A helical surface that mixes charged and polar side chains with scattered hydrophobic ones poses a chemical problem: a binder must cover the greasy patches while replacing the hydrogen bonds that nearby groups would otherwise make with water. Here that surface belongs to a DUF2564 family protein from Priestia, and the binder is a nanobody. All structures and binding effects below are computed, not measured.

Target sequence: MNSYTHIKEALQLAEQAVYQGQMNLDAANFQKAQMHLNMVQQQINEQKEAASGDKELRRMEEHLRHLREAQQAIQQNF

Starting nanobody: QVQLVETGGGLVQPGGSLRLSCTASGFTVEDDAMNWVRQAPGKGLEWLSGISEITDSAYYVDSVKGRFTISRDNAKNTLYLQMNSLQPDDTAVYFCARSDNGAPLNIADMDYWGQGTQVTVSS

Computed backbone of the complex, before any changes:
Amino acid sequence: MNSYTHIKEALQLAEQAVYQGQMNLDAANFQKAQMHLNMVQQQINEQKEAASGDKELRRMEEHLRHLREAQQAIQQNF
Amino acid sequence: QVQLVETGGGLVQPGGSLRLSCTASGFTVEDDAMNWVRQAPGKGLEWLSGISEITDSAYYVDSVKGRFTISRDNAKNTLYLQMNSLQPDDTAVYFCARSDNGAPLNIADMDYWGQGTQVTVSS
């Protein structure tokens, strides 16, 4: 089990919450997604202090940025 | 050059099953988010399912959840959609599509599309 398992698990929760908000526009789903995205960002930041430059970590950070962009795109509907 | 080719469509009776295949060339299917999207006659594009390249998690629109299963075979560089319990309103052209940089649900972020395969559900 690699050192990024907890970040991937957090990303799965964030992905699920973002996609649920896209399928069912709802302020509660939006806030749930925001909470999960903040948790993932915090975990990535902590890991970057220990392992900056890691390709897998950069891919996860890029994915997080795209999920945040998806949230911004639906925010205009609230 | 990136290319996606769908196969496996056809005519099936209500309640039947089909498995669609999407064979990729020019990239590796495990490296990008992959999606199935359909277009019913006279309708717009509807995202159905996607698989994340980061988490390997599969996601589905509610109307197909429990009936359709997305998967991939990395050795064959092929994406699949297993469709069970098909209904007449599943009649559509089915496309596979690659998301270069985005959540699987966002059709606007899909950069390469196959030509589509026709699925017709009729008695």

Numbering runs sequentially along each chain rather than by an antibody scheme, and residues are the binder's unless marked as the target's. Each candidate mutates the working design, the best so far.

## Candidate 1: D100H, N101W, G102F

In CDR3, D100 has no stable partner, N101 rests on target H66, and G102 grazes it. The predicted outcome, against the starting design, is a gain.

W101 keeps that contact, F102 reaches target E15, and H100 stays unengaged. Framework residues W47 and Y60 now meet target Y19, which L105 releases. The aromatic rings plausibly bury more surface, though no mutation can be credited alone. All three carry forward.

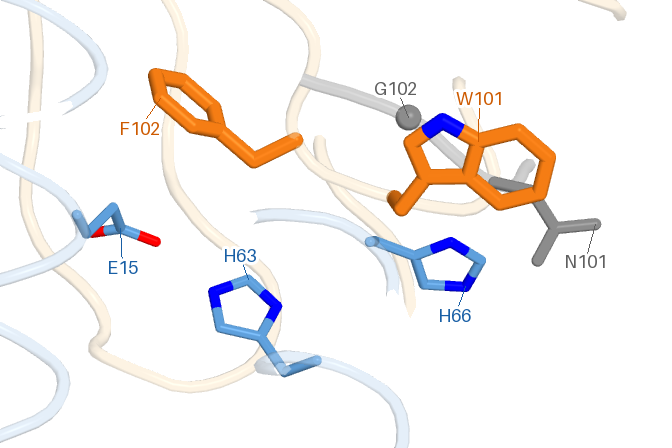
G102F and N101W near target E15, H63 and H66, with the old binder laid onto the new pose (old side chains gray, new orange, target blue). Only one of the repeated predictions is pictured each time, with dashes for its possible hydrogen bonds; some don't hold up in repeat predictions, and the text doesn't count them.

## Candidate 2: V29P, E53I

V29 in CDR1 makes no lasting contact, while E53 in CDR2 hydrogen-bonds to target H63. The predicted effect is much stronger binding.

P29 stays off the target and I53 only brushes target R59, but the pose shifts. D32 now forms a salt bridge with target R59 and a hydrogen bond with target H63. W101 leaves target H66 for a broader patch, and F102 moves to target Y19. Removing a neighboring negative charge may let D32 engage, although proline could also shape CDR1. Both mutations join the working design.

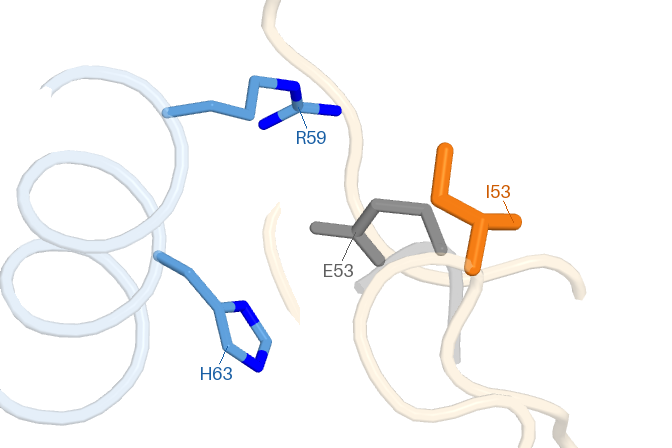
E53I beside target R59 and H63.

## Candidate 3: P29F, I54V, H100G

P29 has no steady partner, I54 lies against target R59 and H63, and H100 touches target H66 and hydrogen-bonds to target E69. In the prediction, this set seems to hurt binding badly.

V54 contacts target L11 and H63, but F29 and G100 engage nothing, and D32 loses target R59 and H63. Those missing polar contacts probably contribute. The set is discarded.

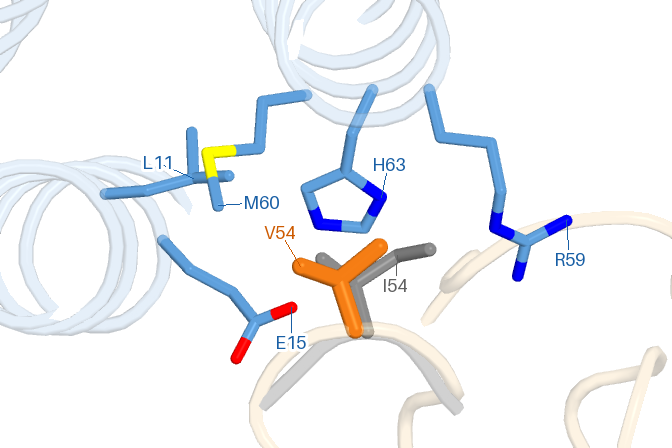
I54V among target L11, E15, R59, M60 and H63.

## Candidate 4: W101N, A103I

W101 spans target E15, H63, L67 and A70 and hydrogen-bonds to target Q22, which A103 skims. When these mutations enter the working design, modelled binding is greatly weakened.

I103 gains target Y19 and Q22, but N101 hardly reaches target H66. Asparagine likely cannot fill the space the indole leaves. Neither mutation is kept.

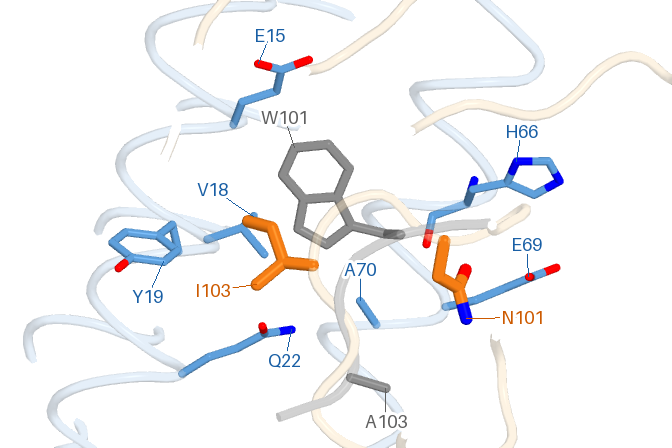
W101N and A103I with target E15, V18, Y19, Q22, H66, E69 and A70.

## Candidate 5: P29F, H100P, W101D

P29 is unengaged, H100 holds target H66 and E69, and W101 covers the patch around target L67. With these mutations, the binder is expected to grip far worse.

No reliable pose emerges, so contacts cannot explain the loss, though a carboxylate beside hydrophobic side chains could be costly. The working design stands.

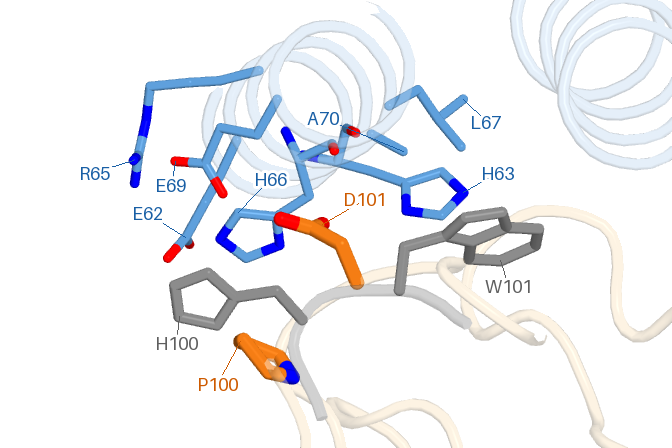
W101D and H100P laid onto the earlier pose, with target E62, H63, R65, H66, L67, E69 and A70.

## Candidate 6: I54L, F102Y, L105I

I54 contacts target R59 and H63, F102 target Y19 and Q22, and L105 target L25. This variant's predicted grip is far looser than before.

Its placement is too uncertain to reveal a cause, and it is dropped. Even conservative substitutions can be disruptive together.

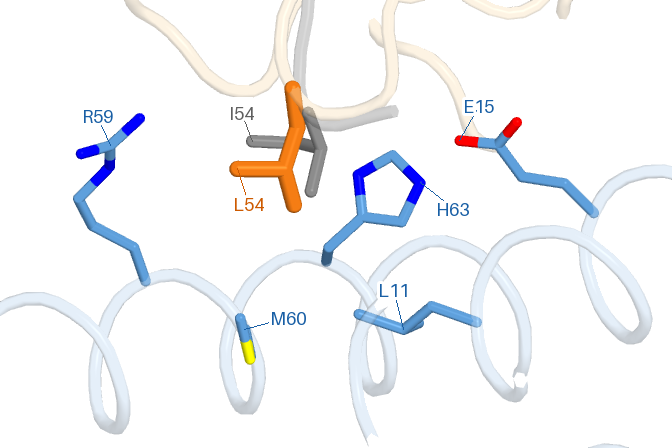
I54L with target L11, E15, R59, M60 and H63.

## Candidate 7: E30D, D31E, P104N

E30 grazes target E62 and H66, D31 grazes target R59, and P104 sits against target Q22 and M23. The computed outcome, against the working design, is a loss.

Both acids remain peripheral, while N104 disengages, H100 loses its bond to target E69, and L105 leaves target L25. Proline may supply both packing and loop shape. Nothing carries forward.

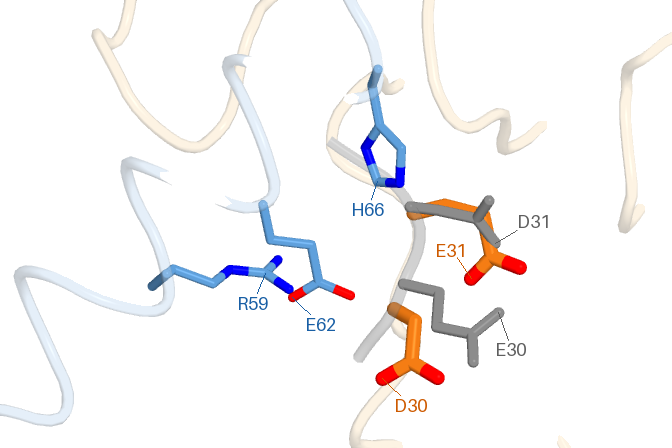
E30D and D31E near target R59, E62 and H66.

## Candidate 8: F102Y, P104Q

F102 rests on target Y19, its backbone bonding to target Q22, while P104 meets target Q22 and M23. The expected effect is much weaker binding.

Y102 merely brushes target Q22, and Q104 retains only target M23. H100 and W101 lose hydrogen bonds too, suggesting that the more polar pair unsettles CDR3. Both are discarded.

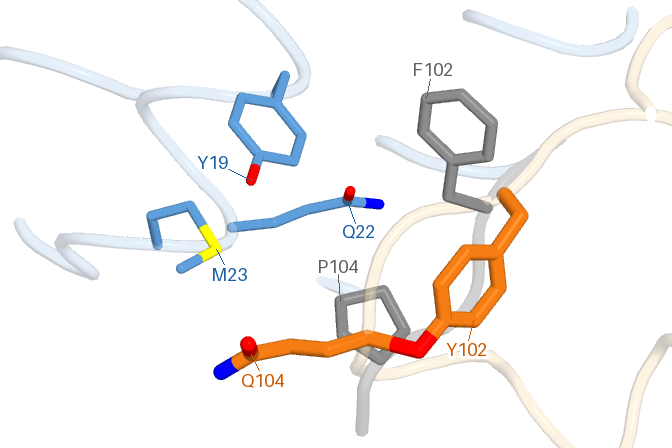
F102Y and P104Q beside target Y19, Q22 and M23.

## Candidate 9: I54L, W101P, F102G

I54 touches target R59 and H63, W101 the patch around target L67, and F102 target Y19. As modelled, the combination seems to hurt binding.

L54 adds target K8 and M60, P101 meets target H63 and H66, and the G102 backbone bonds to target Y19 and Q22. E30 replaces D32 in the salt bridge to target R59. These contacts may partly offset losing both aromatics, but the working design stays.

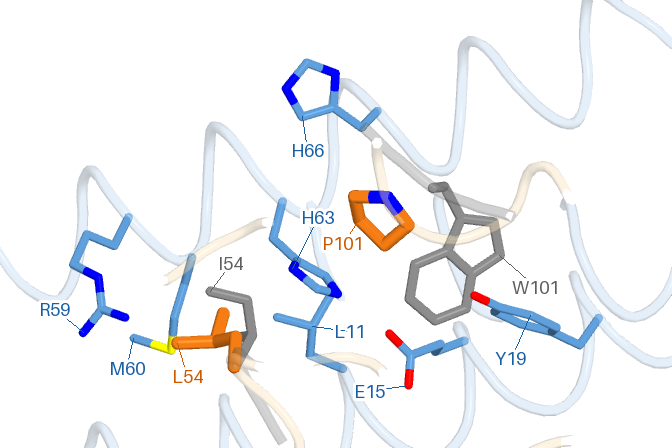
W101P and I54L with target L11, E15, Y19, R59, M60, H63 and H66.

## Candidate 10: T55S, Y59L, W101R

In CDR2, T55 and Y59 both hydrogen-bond to target E15, which W101 also touches. Once these mutations are introduced, predicted binding is sharply weakened.

There is no dependable pose to inspect, although leucine necessarily lacks the hydroxyl that tyrosine offers. The candidate is dropped.

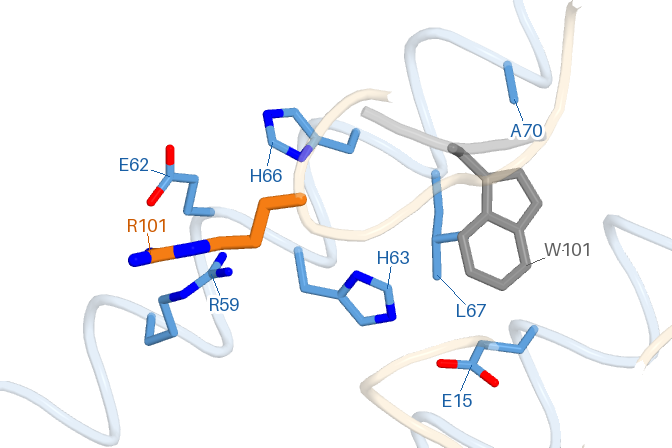
W101R laid onto the earlier pose, with target E15, R59, E62, H63, H66, L67 and A70.

## Candidate 11: D31E, Y59M

D31 skims target R59, while Y59 lies across target E15, Q16 and Y19. With this pair, the binder is predicted to grip much worse.

E31 remains marginal. M59 preserves the packing but not the bond to target E15, and S57, H100 and W101 lose hydrogen bonds as well. Packing alone appears insufficient here, and neither mutation is kept.

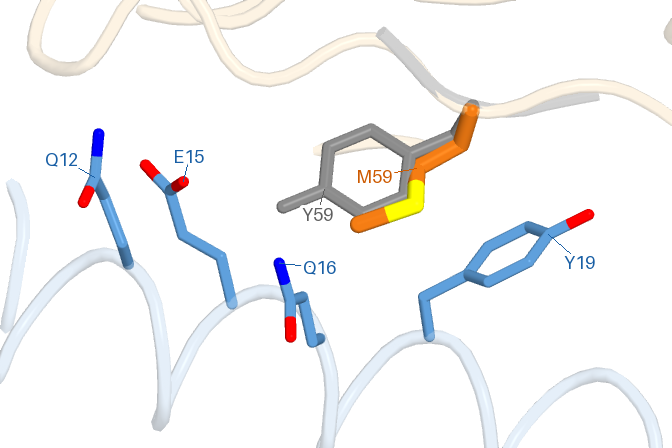
Y59M against target Q12, E15, Q16 and Y19.

## Candidate 12: H100D, W101N, A103V

H100 bonds to target E69, W101 covers the patch around target L67, and A103 grazes target Q22. The variant's computed grip is much looser.

The pose shifts, leaving D100 and N101 with only target H66, V103 still marginal, and D32 parted from target R59 and H63. Lost indole packing and repulsion between D100 and target E69 are plausible causes. The working design is unchanged.

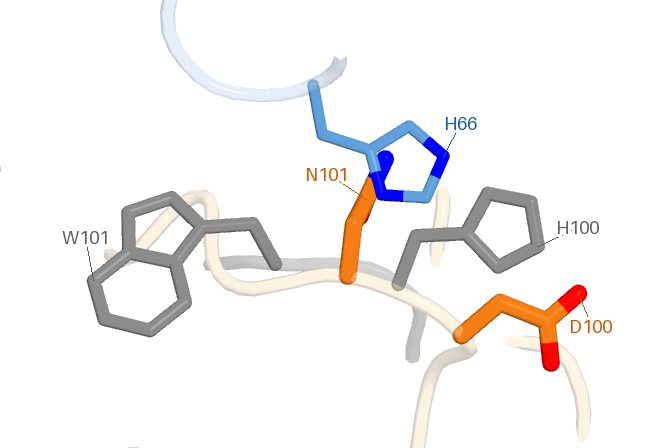
W101N and H100D near target H66, with the old binder laid onto the new pose.

## Candidate 13: I54V, H100P, F102P

I54 meets target R59 and H63, H100 target H66 and E69, and F102 target Y19 and Q22. Relative to the working design, the predicted outcome is a loss.

V54 keeps its partners, P100 holds target H66, and P102 touches target E15. However, W101 loses target E15, Q22 and H63, perhaps because the flanking prolines misalign it. None is retained.

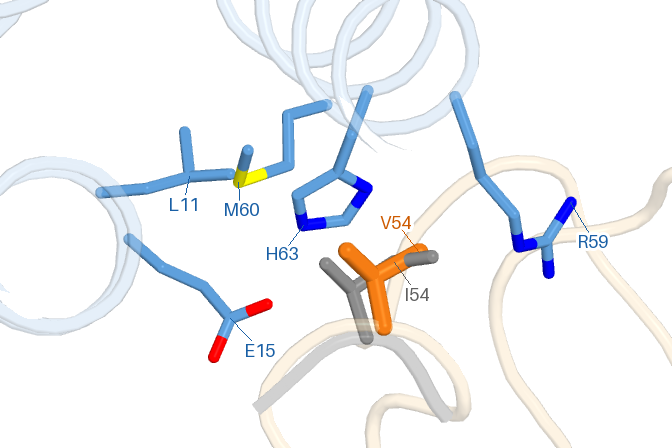
I54V beside target L11, E15, R59, M60 and H63.

## Candidate 14: I54V, Y59R

I54 leans on target R59 and H63, while Y59 bonds to target E15 and covers target Q16 and Y19. The modelled effect is far weaker binding.

V54 keeps only target H63. The new arginine contacts target Q16 and Y19 but misses target E15 despite their opposite charges, so geometry probably matters more than charge here. The pair is discarded.

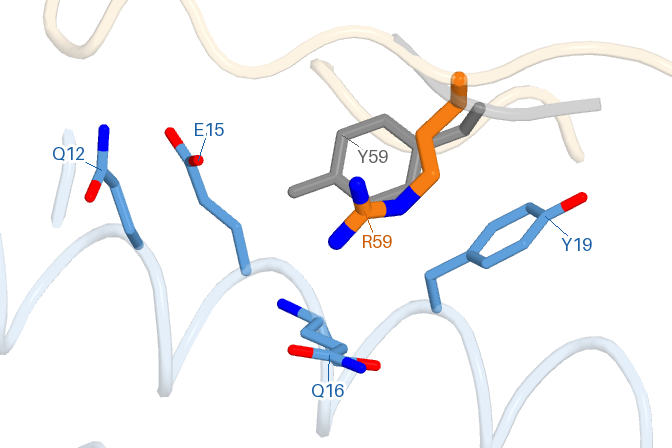
Y59R with target Q12, E15, Q16 and Y19.

## Candidate 15: E30M, D32E, S52P

E30 brushes target E62 and H66, D32 engages target R59, H63 and H66, and S52 bonds to target E15. In the prediction, these mutations seem to hurt binding severely.

No trustworthy pose results. Proline removes a hydroxyl and glutamate may overreach, but both explanations are conjecture. The working design stands.

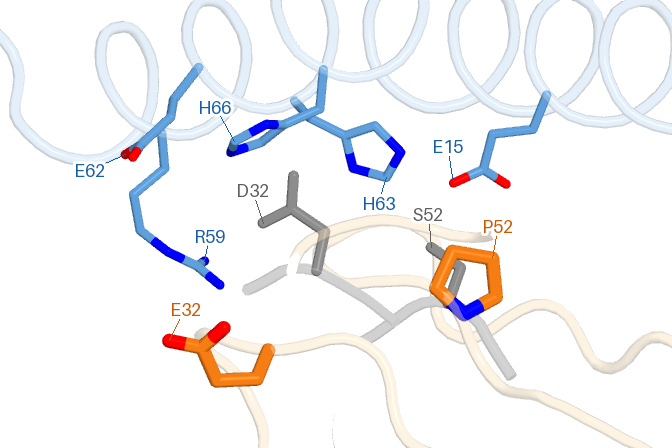
D32E and S52P with target E15, R59, E62, H63 and H66.

## Candidate 16: D32Y, W101D, F102P

D32 pairs with target R59, W101 covers the patch around target L67, and F102 rests on target Y19. When these mutations are introduced, computed binding is greatly weakened.

The pose is unresolved, though losing a salt bridge and the existing aromatic packing together is a plausible cause. The set is dropped.

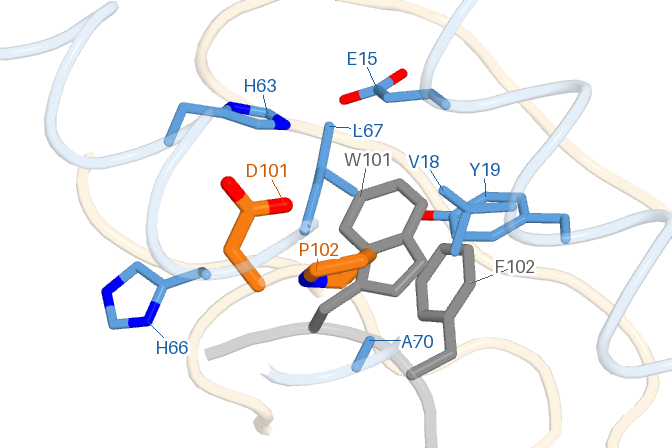
W101D and F102P with target E15, V18, Y19, H63, H66, L67 and A70.

## What the predictions favor

The best design is candidate 2, carrying V29P, E53I, D100H, N101W and G102F. Its interface is confidently modelled, and its predicted binding far exceeds the start's.

Final sequence: QVQLVETGGGLVQPGGSLRLSCTASGFTPEDDAMNWVRQAPGKGLEWLSGISIITDSAYYVDSVKGRFTISRDNAKNTLYLQMNSLQPDDTAVYFCARSHWFAPLNIADMDYWGQGTQVTVSS

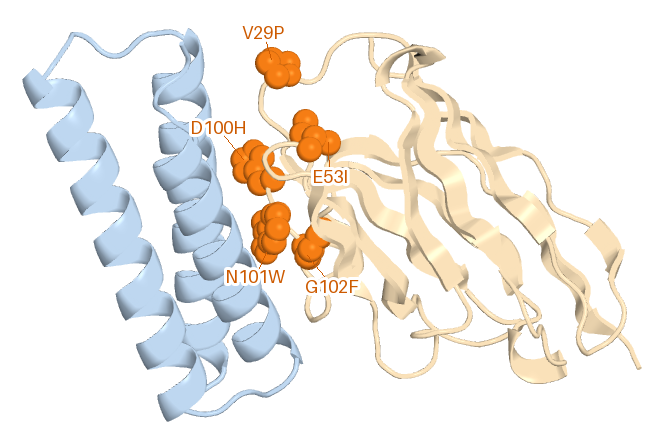
The final complex, with the target pale blue, the binder pale orange and side chains that differ from the start as orange spheres.

The predictions favor hydroxyl groups around target E15, supplied by S52, T55 and Y59, with S57 bonding to target Q12. They favor aspartate at binder position 32 facing target R59 and H63, in the pose that appears with P29 and an uncharged I53.

In CDR3, they favor H100 bonding to target E69, the large W101 ring reaching target L67 and A70, and F102 joining W47 and Y59 around target Y19. Nonpolar P104 and L105 cover target M23 and L25.

They argue against small polar or charged residues at binder position 101, amides at 104, tyrosine at 102, prolines at 100 to 102, and replacing D32 or Y59. Because every candidate combines mutations, these single-position preferences remain inferences.